Substitutions in a minibinder for a putative mercury resistance operon repressor

The target is a putative mercury resistance operon repressor from bacteria, or possibly one domain of it.

Target sequence: MKDLVDFRADILKALAQPTRLKIIDFLRGGERCVCEIFPAISEEQSNTSRHLSMMLSAGVLSRRKDGLKIYYAIKHPEILDVVDMVTLIVKQEISERHKLLKAV

Starting binder sequence: SLLEQQKAKFRADVEAVRRGERPPEELDMVVAGALSTMMQLVKRGEITEEEVEEFERFAERVLS

Here is the predicted structure of the unmutated complex.
């Protein structure tokens, strides 16, 4: 039986991939049709589809179908806060490296 | 024509899935890929918005 630490790890694993982070960034403005997602992500369509499926299964994305079109959206807006905090950490790491390179 | 080429490709892909020549889970990818291609063609001015609408009606008939 999974516990809370395992569920947290599953969410973080779903985010821990450059293509999946690009998909999150593309969806930041709201839901998008897969027909828009495919050209926005510079990957083969089968790879992008697999990433979308993994994120859906983990509960990071939600999916709906309307006629021919399949739409994905960020299921929990809090995911954006997590990604934004990672961005802040990255910026701090870059800033620290810049200071170290300037140190005498 | 580009429209007729895309219609023919779409029908062939859907029929291959329905005949069991391609996995059934590929159908959503076939539809999404075809719509993505049509969107790029209209963006490049190679087909019109009316032609995209015609393709969509055709695809619904094929999928029904």
């Amino acid at each position: 039986m999974k516990d809370l630490v395992d569920f947290r790890a599953d969410i973080l694993k779903a985010l821990a991939q450059p293509t999946r982070l690009k998909i999150i960034d593309f969806l930041r403005g709201g839901e998008r049709c897969v027909c828009e997602i495919f050209p926005a992500i510079s990957e083969e369509q089968s790879n992008t589809s697999r990433h979308l499926s993994m994120m859906l299964s983990a509960g990071v994305l939600s999916r709906r179908k309307d006629g021919l079109k399949i739409y994905y959206a960020i299921k929990h807006p809090e995911i954006l806060d997590v990604v934004d905090m990672v961005t802040l950490i990255v910026k701090q790491e870059i800033s620290e490296r810049h200071k170290l390179l300037k140190a005498v | 024509s580009l429209l007729e080429q895309q219609k023919a490709k779409f029908r062939a892909d859907v029929e291959a899935v329905r005949r069991g020549e391609r996995p059934p889970e590929e159908l959503d990818m076939v539809v999404a890929g075809a719509l993505s291609t049509m969107m790029q063609l209209v963006k490049r001015g190679e087909i019109t918005e009316e032609e995209v609408e015609e393709f969509e009606r055709f695809a619904e008939r094929v999928l029904s």

Every structure and binding effect described here is computed, not measured.

The first candidate combines A32G and L63Y. Ala32, on the binder's second helix, rests against the target's Val34, while Leu63, on its third, only grazes the target's loop residue Leu68. Predicted binding is greatly improved, and the candidate becomes the incumbent. Tyr63 lies against the target's Lys65 and Leu68, and Gly32 just brushes Val34 and Cys35. The binder's Glu25, Asp28 and Met29 gain contacts with the target's Ser53, Tyr72 and Phe38 respectively, though Asp28 loses its salt bridge to Lys65 and Ser36 leaves Phe38. Glycine may let the helix settle closer while tyrosine covers more surface, but their contributions cannot be separated.

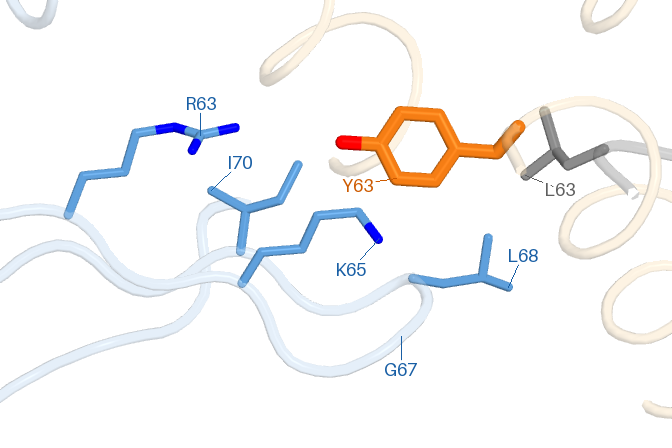
L63Y beside the target's Lys65 and Leu68, with the old side chain gray, the new one orange and target residues blue. In every panel, a dashed line is a polar contact in that particular model; only those that persist from model to model count as bonds in the text.

Next come S36G and E56D. The binder's Ser36 sits against the target's Cys35, and Glu56, on the third helix, against Leu68. The pair is predicted to destabilize the complex badly, so the incumbent stays. Both shortened residues hardly reach their partners, and although the binder's Met39 picks up Cys35, its Val31 loses Ile70. Lost packing is a likely cause, and both replacements also favor helix less.

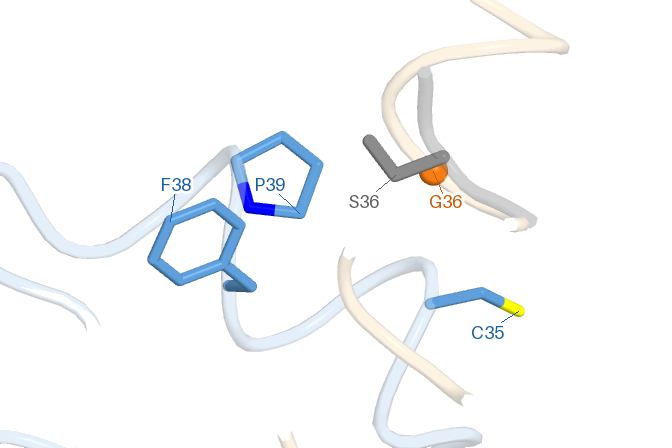
S36G near the target's Cys35, Phe38 and Pro39.

G32R puts arginine where the binder's glycine skims the target's Val34 and Cys35. In this variant the modelled association is far weaker than in the incumbent. No reliable pose emerges, so there are no contacts to inspect, but a long, charged side chain probably cannot fit so close to the target's helix.

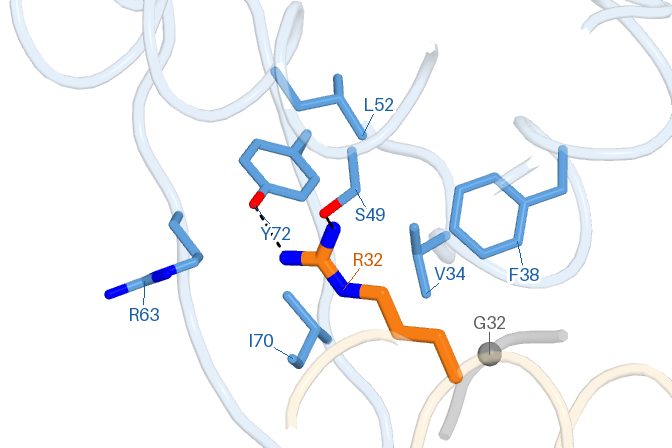
G32R with the target's Val34, Phe38 and neighbors.

D28W replaces a second-helix aspartate that addresses the target's strands, forming a salt bridge with Arg63, hydrogen bonding to Tyr72 and resting on Ile70. Computed binding is sharply reduced. The binder finds no convincing placement, plausibly because tryptophan removes the charge partner for Arg63 and needs far more room.

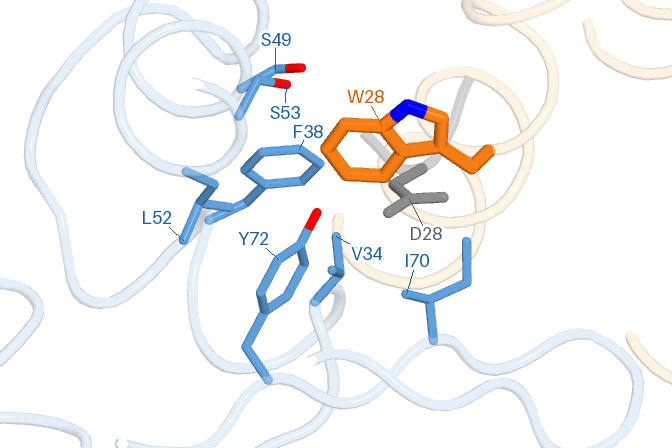
D28W with the target's Val34, Ile70 and Tyr72.

Another candidate pairs M29D with E56I. The binder's Met29 nestles among the target's Val34, Phe38, Gln45 and Thr48, and Glu56 leans on Leu68. The complex is predicted to be severely destabilized, and its geometry is left uncertain. Burying a carboxylate beside valine and phenylalanine should be costly, though the isoleucine may share the blame.

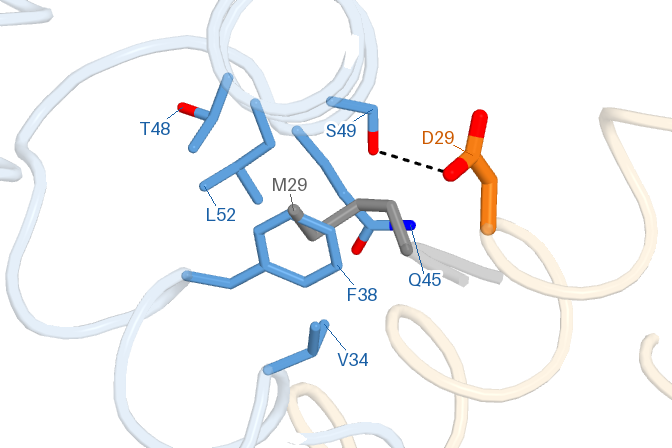
M29D among the target's Val34, Phe38, Gln45 and Thr48.

A59L enlarges a third-helix alanine that touches the target's Leu68. The variant is expected to hold the target much more weakly than the incumbent does. Leu59 still meets Leu68, and the binder's Glu26 gains Ser49, but its Val31 loses Leu68 and Ile70, and its Tyr63 loses Leu68. The larger side chain seems to prop the loop away from the other residues that cradle it.

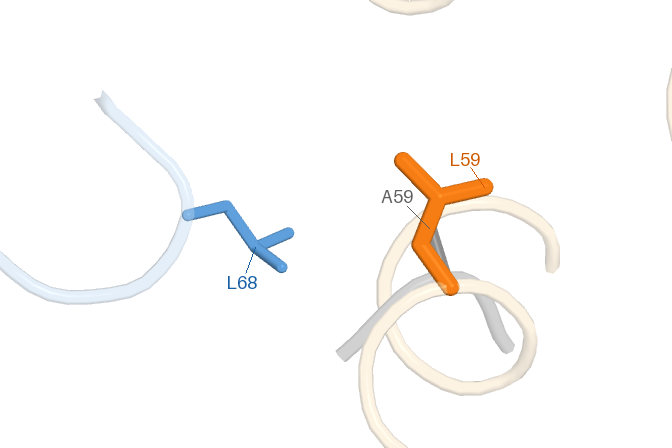
A59L beside the target's Leu68.

G32V returns to the binder's glycine, with its light touch on the target's Val34 and Cys35. Predicted binding falls steeply. Yet Val32 packs against Val34 and Phe38, and the binder's Asp28, Met29 and Tyr63 add contacts with the target's Val34, Ser46 and Arg63, the last a hydrogen bond. These contacts do not explain the loss. Taken with arginine, the result suggests little tolerance for bulk here, and valine's branching also suits helices poorly.

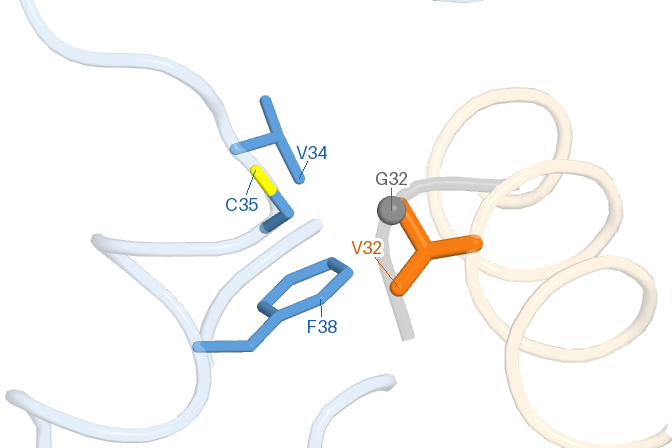
G32V against the target's Val34, Cys35 and Phe38.

G33A alters the neighboring binder glycine, which is only just in reach of the target's Phe38. The substitution is predicted to stabilize the complex, and this candidate takes over as incumbent. Ala33 meets both Phe38 and Gln45. Its methyl group probably fills a small gap beside the ring, and alanine should also steady the helix.

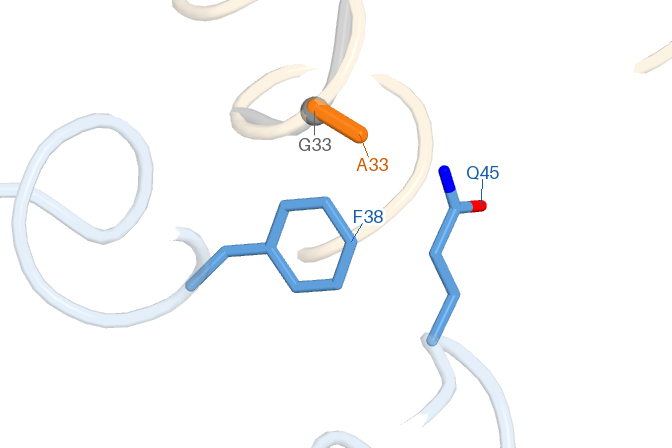
G33A near the target's Phe38 and Gln45.

E25A and Y63W arrive together. The binder's Glu25, early in the second helix, lies on the target's Ser53, and Tyr63 on Lys65 and Leu68. The computed interaction is much weaker than the incumbent's. Ala25 scarcely reaches Ser49 and Ser53, whereas Trp63 keeps the tyrosine's partners and adds Ile70. Lost reach at position 25 could be responsible, as could an awkward fit for the larger ring.

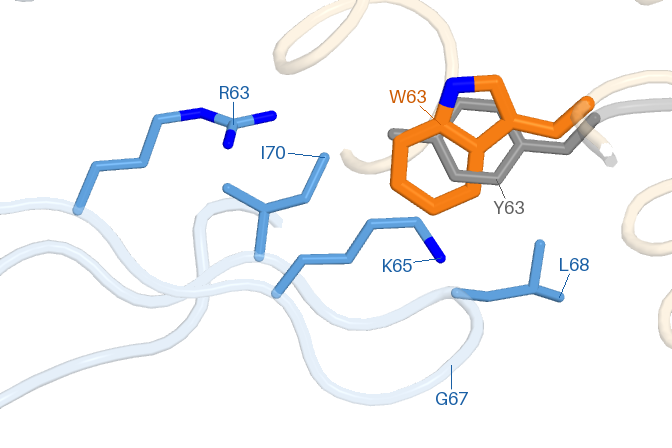
Y63W with the target's Lys65, Leu68 and Ile70.

M29Q changes only the binder methionine lodged among the target's Val34, Phe38, Gln45 and Thr48. Modelled binding is greatly reduced. Gln29 retains Phe38 and Gln45 and hydrogen bonds to Ser49, but gives up Val34 and Thr48, while the binder's Glu26 loses Ser46 and Ala33 loses Gln45. Glutamine is close to methionine in size, so the pocket appears to need nonpolar character, for which a hydrogen bond is poor compensation.

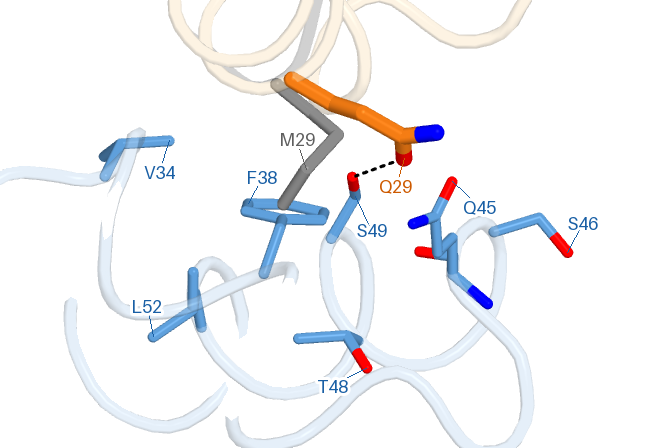
M29Q among the target's Val34, Phe38, Gln45, Thr48 and Ser49.

D28F and G32W place aromatic rings a helical turn apart. The binder's Asp28 engages the target's Arg63, Ile70 and Tyr72, and Gly32 lies lightly on Val34 and Cys35. The prediction is a heavily destabilized complex, with no dependable pose. Either substitution could suffice, since larger residues at each position have already fared poorly alone.

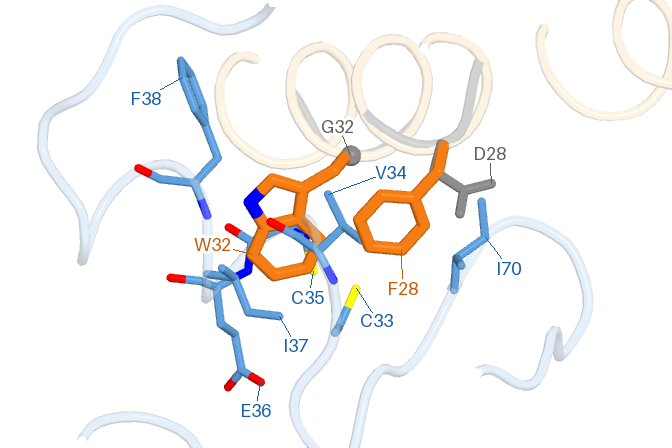
D28F and G32W laid onto the earlier design's pose, near the target's Val34, Cys35, Phe38 and Ile70.

The next candidate carries E25K and Y63F, changing the binder glutamate on the target's Ser53 and the tyrosine on Lys65 and Leu68. Its predicted hold on the target is weaker than the incumbent's. Lys25 still reaches Ser53, but Phe63 keeps only Lys65. Losing Leu68 may matter, as may bringing a positive charge toward the target helix that bears Arg50.

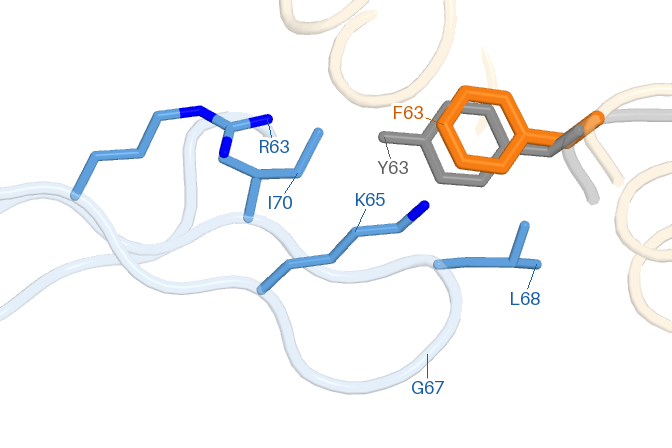
Y63F with the target's Lys65 and Leu68.

E25K appears again, now with A59S. In the incumbent, Glu25 contacts the target's Ser53 and Ala59 its Leu68. Expected binding drops drastically, and no trustworthy pose is found. Since Lys25 allowed a defined complex in the previous candidate, suspicion falls on the polar serine facing Leu68, although A59S is not tested alone.

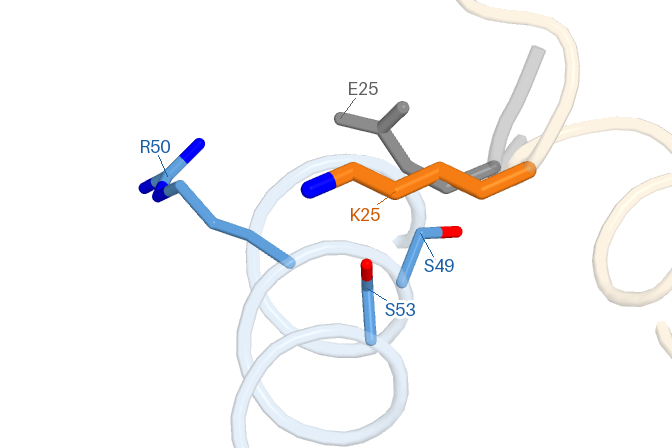
E25K laid onto the earlier design's pose, near the target's Ser49, Arg50 and Ser53.

L35Y and E56D change two binder residues that press on the target's Leu68, from the second and third helices respectively. Together they are predicted to destabilize the complex greatly. Tyr35 maintains the contact, but Asp56 nearly loses it and the binder's Ala59 does lose it, while Ser36 gains the target's Pro39. The fit around Leu68 probably loosens. Aspartate fell short of Leu68 earlier too, but again it is not the only change.

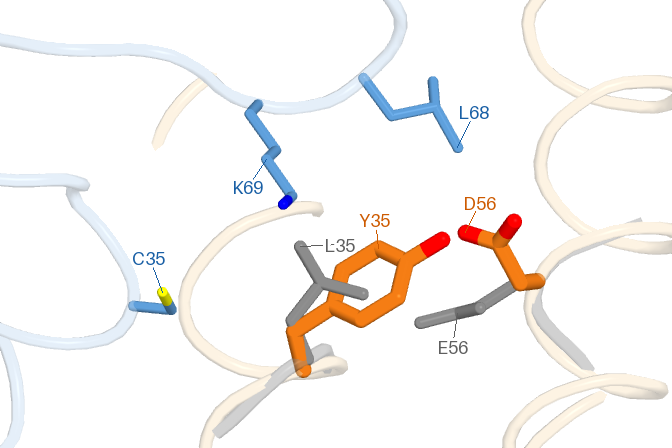
L35Y and E56D beside the target's Cys35, Leu68 and Lys69.

D28Y swaps out the binder aspartate that pairs with the target's Arg63 and contacts Ile70 and Tyr72. The modelled association is far weaker than the incumbent's, and the binder's placement is unresolved. Tyrosine can hydrogen bond, but like tryptophan and phenylalanine it is bulky and uncharged, which suggests that the site needs a compact acid.

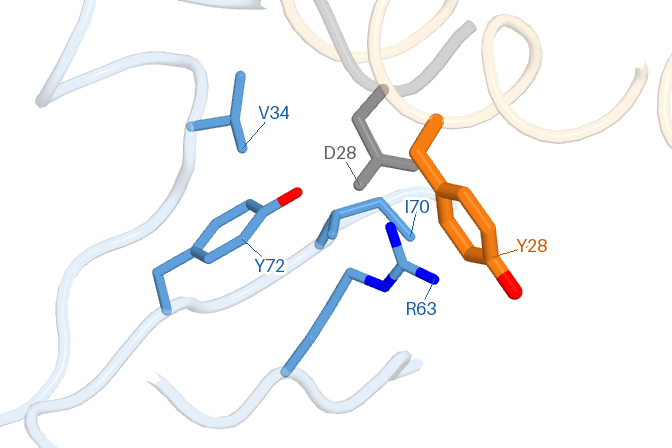
D28Y with the target's Arg63, Ile70 and Tyr72.

A33S and S36Y both fall on the binder's second helix, where Ala33 touches the target's Phe38 and Gln45, and Ser36 touches Cys35. Predicted binding improves, making this the new incumbent. Ser33 keeps Phe38 but not Gln45, and Tyr36 trades Cys35 for Phe38 and Pro39. An aromatic ring suits phenylalanine and proline surfaces, so the tyrosine is a plausible source of the gain, though neither substitution is isolated.

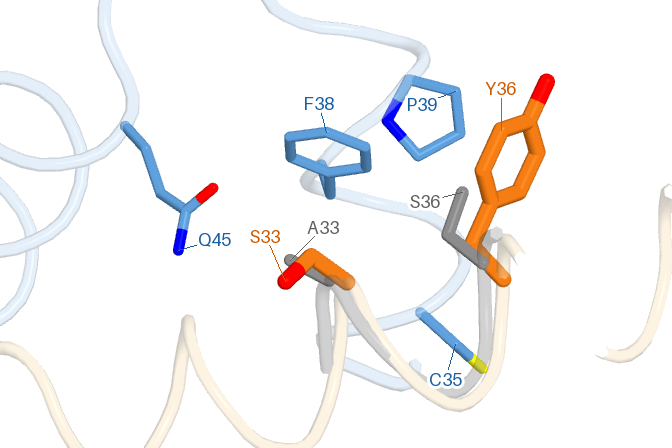
S36Y and A33S near the target's Cys35, Phe38, Pro39 and Gln45.

E26Y and S33F act on the same helix, where the binder's Glu26 rests on the target's Ser46 and Ser33 on Phe38. The computed complex is strongly destabilized, and the incumbent stands. Tyr26 lies along Gln45 and Ser46, hydrogen bonding to Gln45, and Phe33 meets Phe38 and Gln45. However, the binder's Tyr36 loses Phe38 and its Tyr63 loses Leu68. The new rings may shift the binder enough to disturb even the distant loop contact.

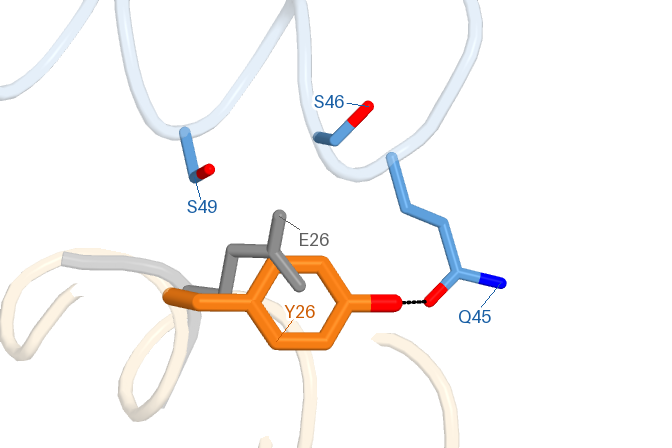
E26Y beside the target's Gln45, Ser46 and Ser49.

The best design overall is therefore the A33S and S36Y candidate, which differs from the start by A32G, G33S, S36Y and L63Y. Its interface is modelled with confidence, and it is predicted to bind far better than the starting binder.

Final binder sequence: SLLEQQKAKFRADVEAVRRGERPPEELDMVVGSALYTMMQLVKRGEITEEEVEEFERFAERVYS

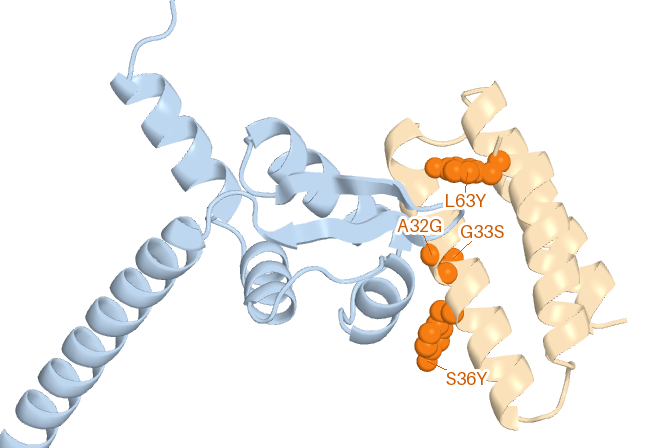
The final complex, with the target pale blue, the binder pale orange and side chains that differ from the start as orange spheres.

For this target, the predictions favor a closely seated second helix, anchored by a compact acid at binder position 28, facing the target's Arg63 and Tyr72, and a nonpolar methionine at 29, among Val34, Phe38, Gln45 and Thr48. They favor glycine at binder position 32, a small residue at 33, and, on paired evidence, tyrosine at 36 over the target's Phe38 and Pro39. The target's Leu68 is best accommodated by the binder's Val31, Leu35, Glu56, Ala59, Glu60 and Tyr63, with the alanine staying small and the tyrosine also covering Lys65. The binder's Glu25 and Glu26, along the target's serines, seem worth keeping, though neither is changed alone.

The predictions argue against aromatics at binder position 28, polar residues at 29, bulk at 32 or 59 and, less certainly, shortening Glu56. New contacts are not enough in themselves, particularly when they cost the packing already in place around the target's Phe38 and Leu68.